Designing an antibody Fv against a DUF3515 family protein

A threonine at the very end of the target chain marked this site, lying where a heavy-chain loop and a light-chain loop of the starting antibody met. The target was a DUF3515 family protein from Micrococcales.

Target sequence: MSLAACGGSPSRVKVTTAKYAGLPACARAAAHWPSTVSNQTSRKTSVKSPTVKAWGDPPIIARCGVTAPGPNPNCITVNGVDWVVNPLSDGNEMVTFGRSPAIEVLAPKKYSAELLPAFTAAAKAIPQGPHHCT

Starting Fv: VH: QVQLQQSGAELSKPGASVKMSCKASGYSSIVQEIHWIKQRPGQGLEWIGYIFMLLDYTEYNQNFKDKATLTADKSSSTAYMELSSLTSEDSAVYYCARKDNAVFYWGQGTTLTVSS VL: DIQLTQSPSSLAVSAGDNVTMSCKSSQSLLYKSENRNVLAWYQQKPGQSPKLLIYWGSTRYSGVPDRFTGSGSGTDFTLTISRVQVEDLAIYYCHQAKGRSTFGGGTKLEIK

In silico complex, binder last:
Amino acid sequence: MSLAACGGSPSRVKVTTAKYAGLPACARAAAHWPSTVSNQTSRKTSVKSPTVKAWGDPPIIARCGVTAPGPNPNCITVNGVDWVVNPLSDGNEMVTFGRSPAIEVLAPKKYSAELLPAFTAAAKAIPQGPHHCT
Amino acid sequence: QVQLQQSGAELSKPGASVKMSCKASGYSSIVQEIHWIKQRPGQGLEWIGYIFMLLDYTEYNQNFKDKATLTADKSSSTAYMELSSLTSEDSAVYYCARKDNAVFYWGQGTTLTVSS
Amino acid sequence: DIQLTQSPSSLAVSAGDNVTMSCKSSQSLLYKSENRNVLAWYQQKPGQSPKLLIYWGSTRYSGVPDRFTGSGSGTDFTLTISRVQVEDLAIYYCHQAKGRSTFGGGTKLEIK
């Protein structure tokens, strides 16, 4: 009995690791990745690094190790974690503010419930610096 | 500057619900953190909660969790507040405000009167 | 939640007087790294919505007369109005946004 060839709808999410993914803070953050985000379960990605994780279809993608953003008026606080939020043509980019390295979350526009709150534990594994959303 | 325009005065009966609006217009129509504040006649300011319109993320004052529901329509840059199970204690002016640099910029207010 | 306590609840003064009102916070409002207090003062004239006077504890908003002065840091803040004018008849509120927003109870200023 031969197995069916790979193909069809379910594919690995194409991602790359972030510039600072190798920092110990990202290992701590990745240990706290949520099992679900916006009621979506995890799925496979194109990389084996624990610092990247994806959920759902279309995918929500988290990466630890991006450069922390500068001050931005689109800054909100969720459960004591500050995020800079930028709309994109096909989704939203959310990056932790005031913690270095930062966690990046990319999410399709349809996801909002249980989105940023799900990353609170991962983000708090990276120490708060001196700067806050205002 | 983003300006806020609130819906007109409301007259309601006890037990009903009311939905009022806060339209953001002007320079930017993108990401807005819209706060809602209650002021009863001759009383102070009481924070109800906010909605971050882009993500539909809300936070509520505990005292309003079972009274107020905050929603948004991003395509029209409009935030909404629904008040349920109205009583005379809900008679007040309700303000929306946008938050920028830790301060509020206020709309003109919507007066709600709940009468038997 | 961070509580704000304003005092006095009301003042009655003559035009030309100087007045001082207090706002006390249950927790520090200072972000030390930026040396900024997350406290604002609003003026609410009769029949109007609140308007911003002072932000970050002591910075006057554009167009606010220099007779309005915000001062203090951490937990203790003061609004001072020098040479009070009849048009300053209002209720003054302090507001913190370091945590979930809260307001002081207000200080009503009346002109005799």
């Amino acid at each position: 009995m031969s197995l069916a060839a790979c193909g069809g709808s379910p594919s690995r999410v194409k991602v790359t690791t972030a510039k600072y993914a190798g920092l110990p803070a990202c290992a701590r953050a990745a240990a706290h990745w949520p099992s679900t985000v916006s009621n979506q379960t995890s799925r496979k990605t194109s990389v084996k690094s624990p610092t990247v994780k994806a959920w759902g279809d279309p995918p929500i993608i988290a990466r630890c190790g991006v450069t922390a953003p500068g001050p931005n008026p689109n800054c909100i606080t969720v459960n004591g974690v500050d995020w800079v939020v930028n709309p994109l043509s096909d989704g939203n980019e959310m990056v932790t503010f005031g913690r270095s390295p930062a966690i990046e979350v990319l999410a399709p526009k349809k996801y909002s419930a249980e989105l940023l709150p799900a990353f609170t534990a991962a983000a708090k594994a990276i120490p708060q610096g001196p700067h806050h959303c205002t | 500057q983003v300006q806020l325009q609130q819906s007109g005065a409301e007259l309601s009966k006890p037990g009903a619900s009311v939905k009022m609006s806060c339209k953001a217009s002007g320079y930017s129509s993108i990401v807005q953190e819209i706060h809602w504040i209650k002021q009863r006649p001759g009383q102070g300011l009481e924070w109800i909660g906010y909605i971050f319109m882009l993500l539909d993320y809300t936070e509520y004052n505990q005292n309003f969790k079972d009274k107020a529901t905050l929603t948004a329509d991003k395509s029209s840059s409009t935030a909404y507040m629904e008040l349920s199970s109205l009583t005379s204690e809900d008679s007040a002016v309700y303000y929306c405000a946008r938050k920028d640099n830790a301060v509020f910029y206020w709309g003109q207010g919507t007066t709600l009167t709940v009468s038997s | 939640d961070i509580q704000l306590t304003q005092s006095p609840s009301s003042l009655a003064v003559s035009a030309g007087d100087n007045v001082t009102m207090s706002c006390k916070s249950s927790q520090s409002l200072l972000y030390k790294s930026e040396n900024r207090n997350v406290l604002a003062w609003y003026q609410q004239k009769p029949g109007q919505s609140p308007k911003l006077l002072i932000y970050w504890g002591s910075t006057r908003y554009s167009g606010v007369p220099d007779r309005f002065t915000g001062s203090g840091s951490g937990t203790d803040f003061t609004l001072t109005i020098s040479r009070v004018q009849v048009e300053d008849l209002a209720i003054y509120y302090c507001h913190q946004a370091k945590g979930r927003s809260t307001f002081g109870g207000g200080t009503k200023l009346e002109i005799k």

Every structure here, and every gain, loss or lack of change in binding, was computed rather than measured. Numbering runs sequentially along each chain, with antibody residues marked heavy or light and all others belonging to the target.

At the outset, heavy CDR-H2 lay against a largely hydrophobic patch that included Ile76, Val78, Val85 and Met94. Light CDR-L1 met the target's tail, from Pro130 to Thr134, and heavy CDR-H3 also reached Thr134.

The first variant, light E34L, was predicted to diminish binding sharply. This CDR-L1 glutamate had hydrogen-bonded to His131, which a leucine side chain cannot do. The variant could not be placed reliably on the target, so the lost bond was only a plausible cause.

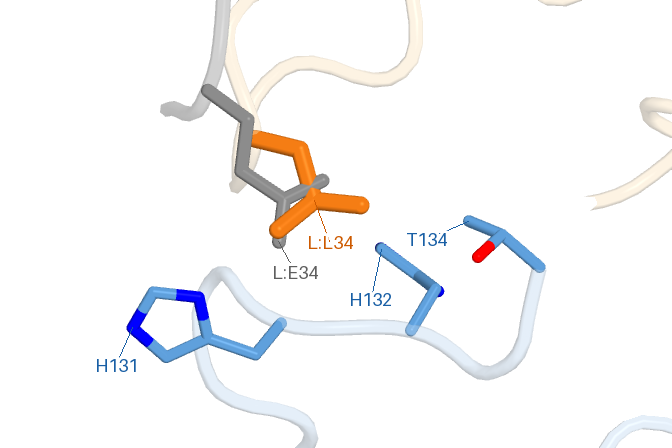
Light E34L is laid onto the earlier pose near His131, His132 and Thr134, with the old side chain gray, the new one orange and target residues blue. Throughout, dashed lines are the polar contacts of just the one model drawn; the text goes by what most predictions agree on, which may be fewer bonds.

Heavy Y57D, in CDR-H2, was also predicted to diminish binding greatly. The tyrosine had rested against Val78, and with aspartate no dependable complex emerged. A short, charged side chain was probably a poor partner for that nonpolar surface.

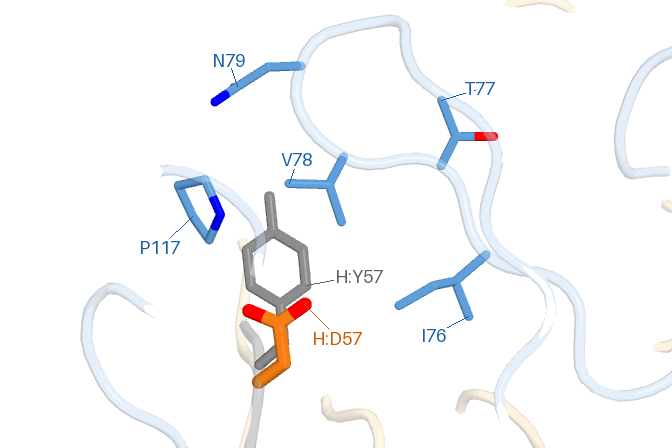
Heavy Y57D is overlaid on the earlier pose beside Ile76, Val78 and Pro117.

With heavy F52Y+L54F, predicted binding diminished steeply. Heavy Phe52 had covered Ile76 and Val85, while heavy Leu54 had touched Val85, Pro87 and Asn92. The added hydroxyl and the bulkier ring may have crowded CDR-H2, but the variant had no convincing pose, and neither change could be blamed alone.

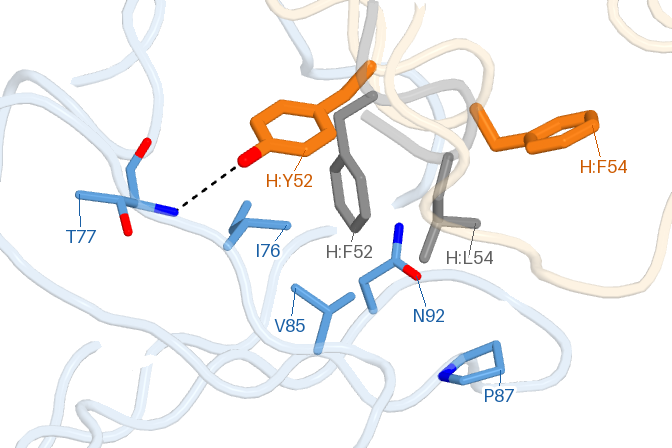
Heavy F52Y+L54F is shown with Ile76, Val85, Pro87 and Asn92.

Light S33G was predicted to boost binding and became the incumbent, the design to beat. The CDR-L1 serine had leaned on Pro130 and hydrogen-bonded to its backbone, whereas glycine only grazed it. Elsewhere, light Glu34 settled against His131 and heavy Tyr57 reached Ile76, though heavy Val31 slipped away from Asn74 and Pro87. Glycine's backbone freedom may have let the loop fit the tail more comfortably.

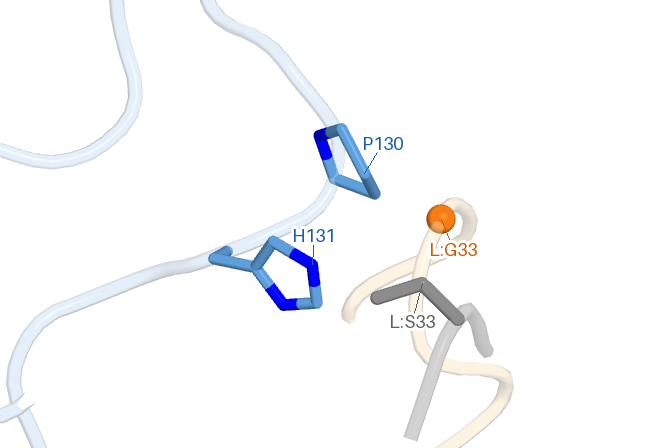
Light S33G is shown beside Pro130 and His131.

The CDR-H1 pair heavy V31L+E33Q boosted predicted binding further and was carried forward. The longer leucine recovered Asn74 and Pro87. Where glutamate had merely brushed Cys75, glutamine hydrogen-bonded to that residue's backbone and lay against Ile76, perhaps because a neutral amide can donate a hydrogen bond and is easier to bury. Meanwhile heavy Leu54 lost Val85 and heavy Tyr57 lost Ile76. Neither change was tried alone, so the credit belonged to the pair.

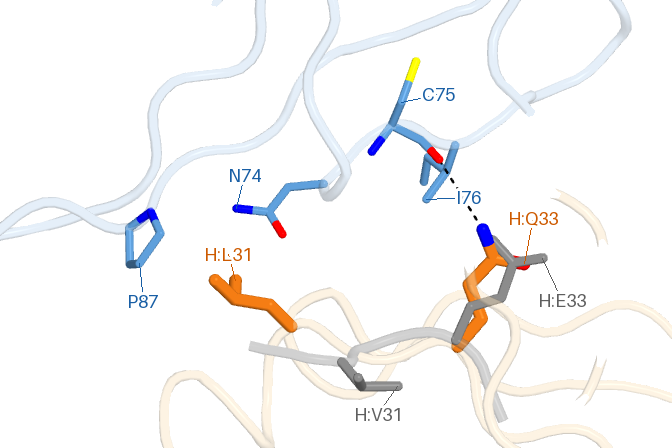
Heavy V31L+E33Q is shown with Asn74, Cys75, Ile76 and Pro87.

Heavy F52L was predicted to diminish binding severely. The phenylalanine had still been seated on Ile76 and Val85, and leucine gave no trustworthy complex. Hydrophobicity alone seemed insufficient here, and the breadth of the flat ring probably mattered.

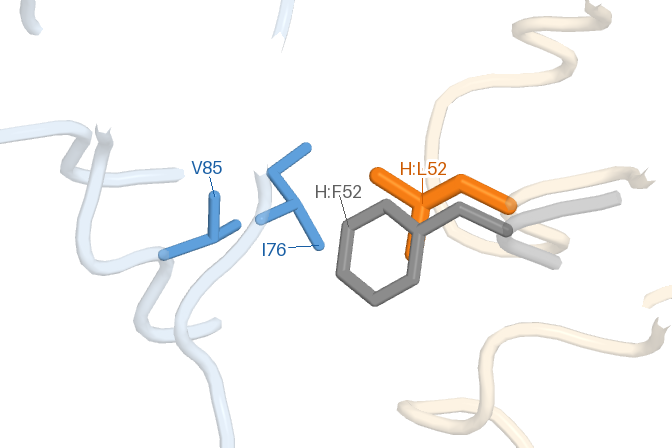
Heavy F52L is shown next to Ile76 and Val85.

Heavy S28T+N101R left predicted binding about the same, and the incumbent stayed. Neither serine nor threonine at heavy position 28 made lasting contact. In CDR-H3, asparagine had skimmed Thr134, and arginine did no more than skim Pro73 and Thr134. Heavy Tyr57 gained Pro117, and light Glu34 gained packing against His132 and Thr134. These gains may have been offset as heavy Gln33 let go of Cys75 and Ile76, and heavy Leu54 of Pro87.

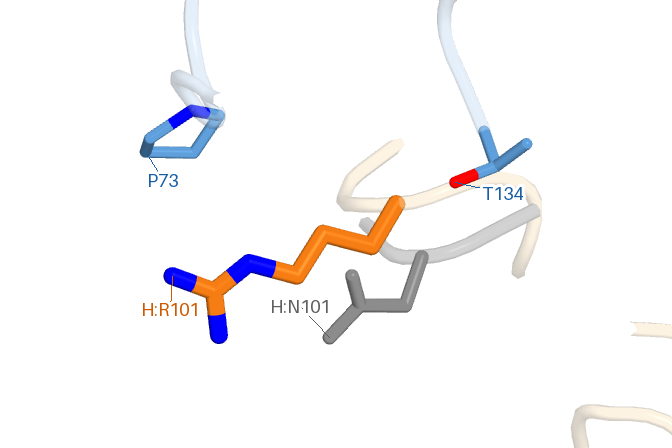
Heavy N101R is shown with Pro73 and Thr134.

Light E34D was likewise predicted to make little difference and was not kept. Aspartate preserved the hydrogen bond to His131, but gave up the glutamate's packing on that residue and its bond to the His132 backbone, while heavy Tyr57 picked up Pro117. Set beside the leucine result, this suggested that a hydrogen-bonding partner for His131 mattered more than side-chain length.

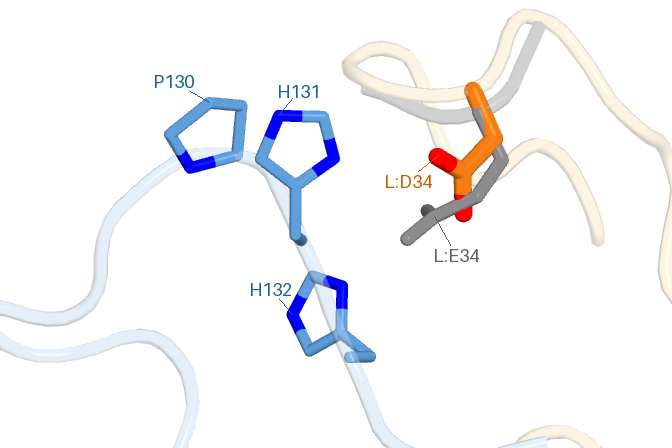
Light E34D is shown beside Pro130, His131 and His132.

Combining heavy F52W + light E34L diminished predicted binding drastically, leaving no credible pose. Tryptophan may have been too large for the phenylalanine's place on Ile76 and Val85, and leucine could not reproduce the glutamate's bonds to His131 and His132. Since light E34L had already been damaging alone, this variant said little about tryptophan itself.

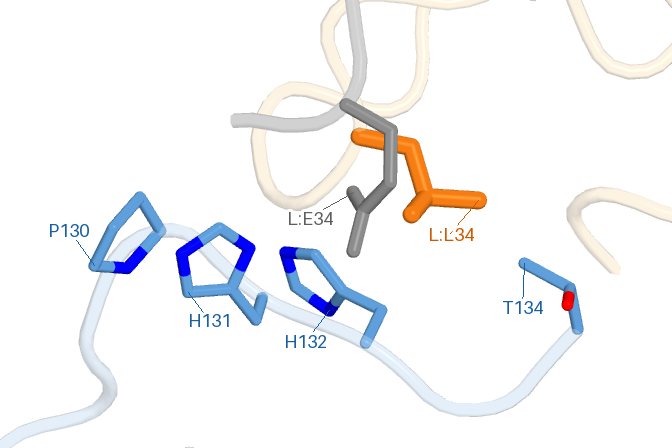
Light E34L is laid onto the earlier pose with Pro130, His131, His132 and Thr134.

Heavy L55P was predicted to diminish binding by a wide margin. The leucine had nestled among Val85, Asn92, Met94 and Leu116, and the proline variant found no reliable position on the target. Proline has less reach and constrains the backbone, so it could have both vacated that patch and distorted CDR-H2.

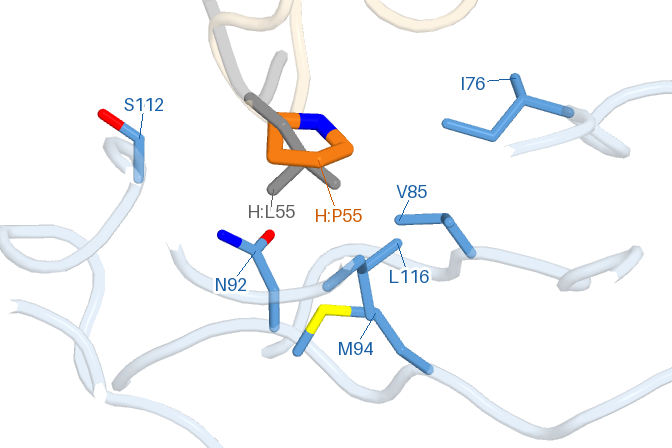
Heavy L55P is overlaid on the earlier pose among Val85, Asn92, Met94 and Leu116.

Predicted binding also diminished greatly with heavy Y57T. No well-defined complex formed once the ring on Val78 was gone. Threonine is uncharged, so charge alone seemed unlikely to explain the earlier aspartate result. Both replacements were small and polar.

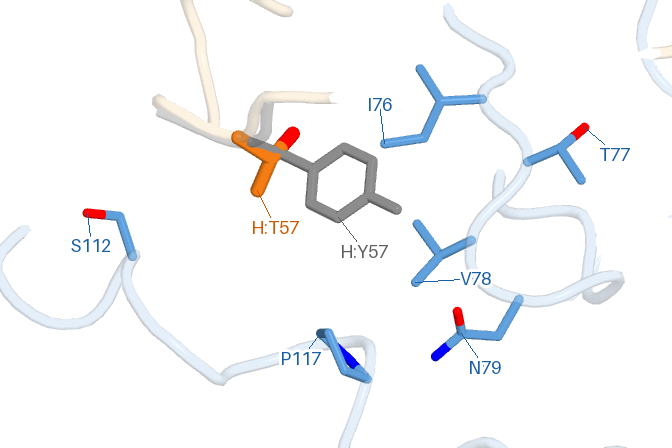
Heavy Y57T is laid onto the earlier pose near Ile76, Val78 and Pro117.

Heavy A102G, in CDR-H3, was predicted to boost binding and gave the new incumbent. Glycine gave up the alanine's packing on Thr134 but kept the main-chain hydrogen bond to it. Light Arg36 now hydrogen-bonded to Thr134, and light Glu34 pressed against His132 and Thr134. Removing the methyl group apparently let the end of the target sit closer to the light chain.

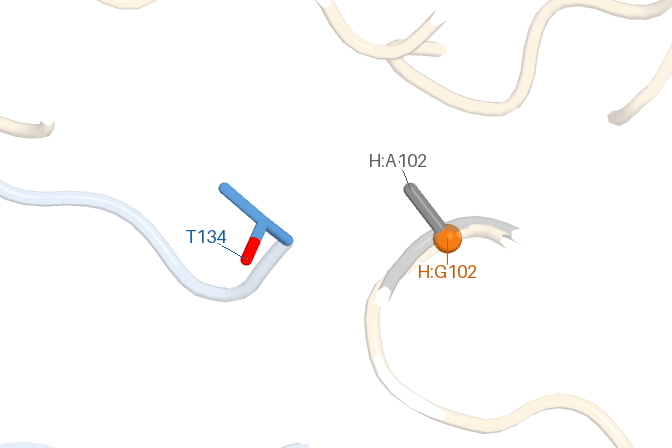
Heavy A102G is shown with Thr134.

Heavy Y57V diminished predicted binding, plainly though not drastically. In the incumbent the tyrosine spanned Val78 and Pro117, whereas valine touched Ile76 and Val78. Heavy Tyr50 gained a bond to the Thr77 backbone, but heavy Leu31 lost Asn74 and light Val38 lost Thr134. Valine resembles threonine in shape yet retained a pose, which suggested that nonpolar character counted here and that tyrosine's reach added to it.

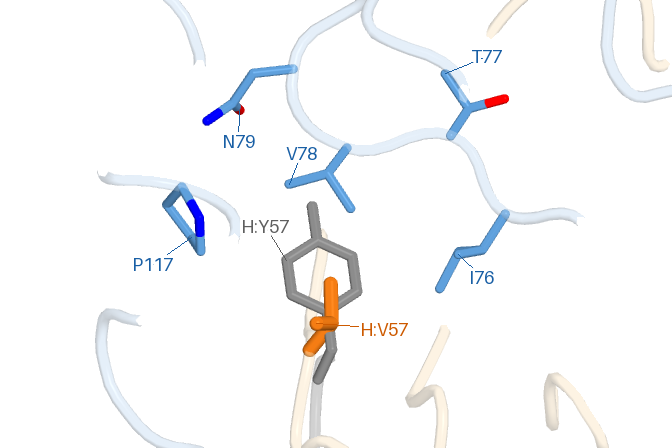
Heavy Y57V is shown with Ile76, Thr77, Val78 and Pro117.

Light Y31E was predicted to diminish binding as well. The CDR-L1 tyrosine had lain across His132 and Thr134, and glutamate kept only His132. Nearby, light Glu34 lost its bond to the His132 backbone and its packing on His132 and Thr134. The ring may have helped hold the tail in place, or the neighboring carboxylates may have repelled each other.

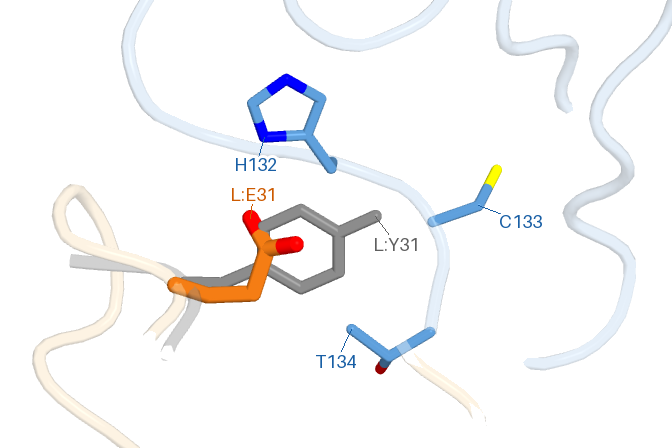
Light Y31E is shown beside His132, Cys133 and Thr134.

With heavy L54I, predicted binding was essentially unchanged, so the incumbent stood. Leucine by then touched only Asn92, and isoleucine touched Pro87 as well. The contacts did not explain why this brought no benefit.

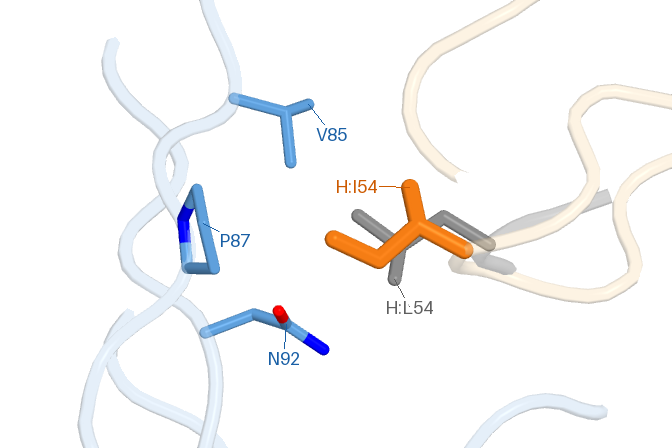
Heavy L54I is shown with Val85, Pro87 and Asn92.

The best design overall thus carried heavy V31L+E33Q+A102G and light S33G. It was predicted to bind far better than the starting Fv, and its interface was modelled with confidence.

Final Fv: VH: QVQLQQSGAELSKPGASVKMSCKASGYSSILQQIHWIKQRPGQGLEWIGYIFMLLDYTEYNQNFKDKATLTADKSSSTAYMELSSLTSEDSAVYYCARKDNGVFYWGQGTTLTVSS VL: DIQLTQSPSSLAVSAGDNVTMSCKSSQSLLYKGENRNVLAWYQQKPGQSPKLLIYWGSTRYSGVPDRFTGSGSGTDFTLTISRVQVEDLAIYYCHQAKGRSTFGGGTKLEIK

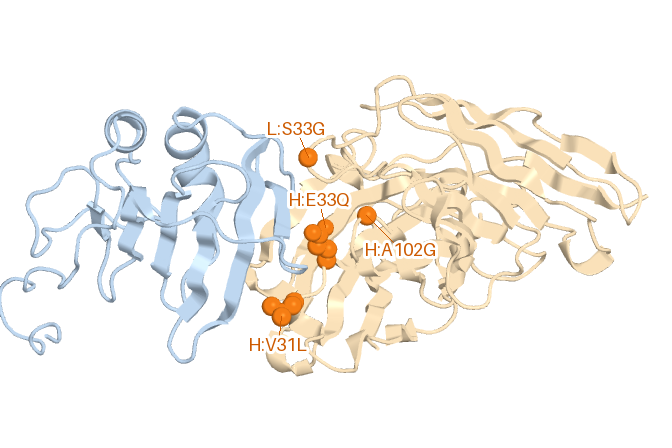
The whole final complex is shown with the target pale blue, the antibody pale orange and the side chains that differ from the start as orange spheres.

Against the target's strands, the predictions favored a closely fitted hydrophobic CDR-H2: heavy Phe52 on Ile76 and Val85, heavy Leu55 among Val85, Met94 and Leu116, and the ring of heavy Tyr57 across Val78 and Pro117. Heavy position 54 accepted leucine or isoleucine. Alongside these, heavy Leu31 and heavy Gln33 were favored together, the former reaching Asn74 and Pro87 and the latter bonding to the Cys75 backbone.

At the tail, the predictions favored an aromatic ring at light position 31, an acidic partner for His131 at light position 34, and light Arg36 and light Val38 around Thr134. Glycine suited light position 33 and heavy position 102, where the final model used main-chain hydrogen bonds to Pro130 and Thr134, respectively. The changes to avoid were leucine at heavy 52 or light 34, the paired enlargement of heavy 52 and 54, proline at heavy 55, glutamate at light 31, and small side chains, especially polar ones, at heavy 57.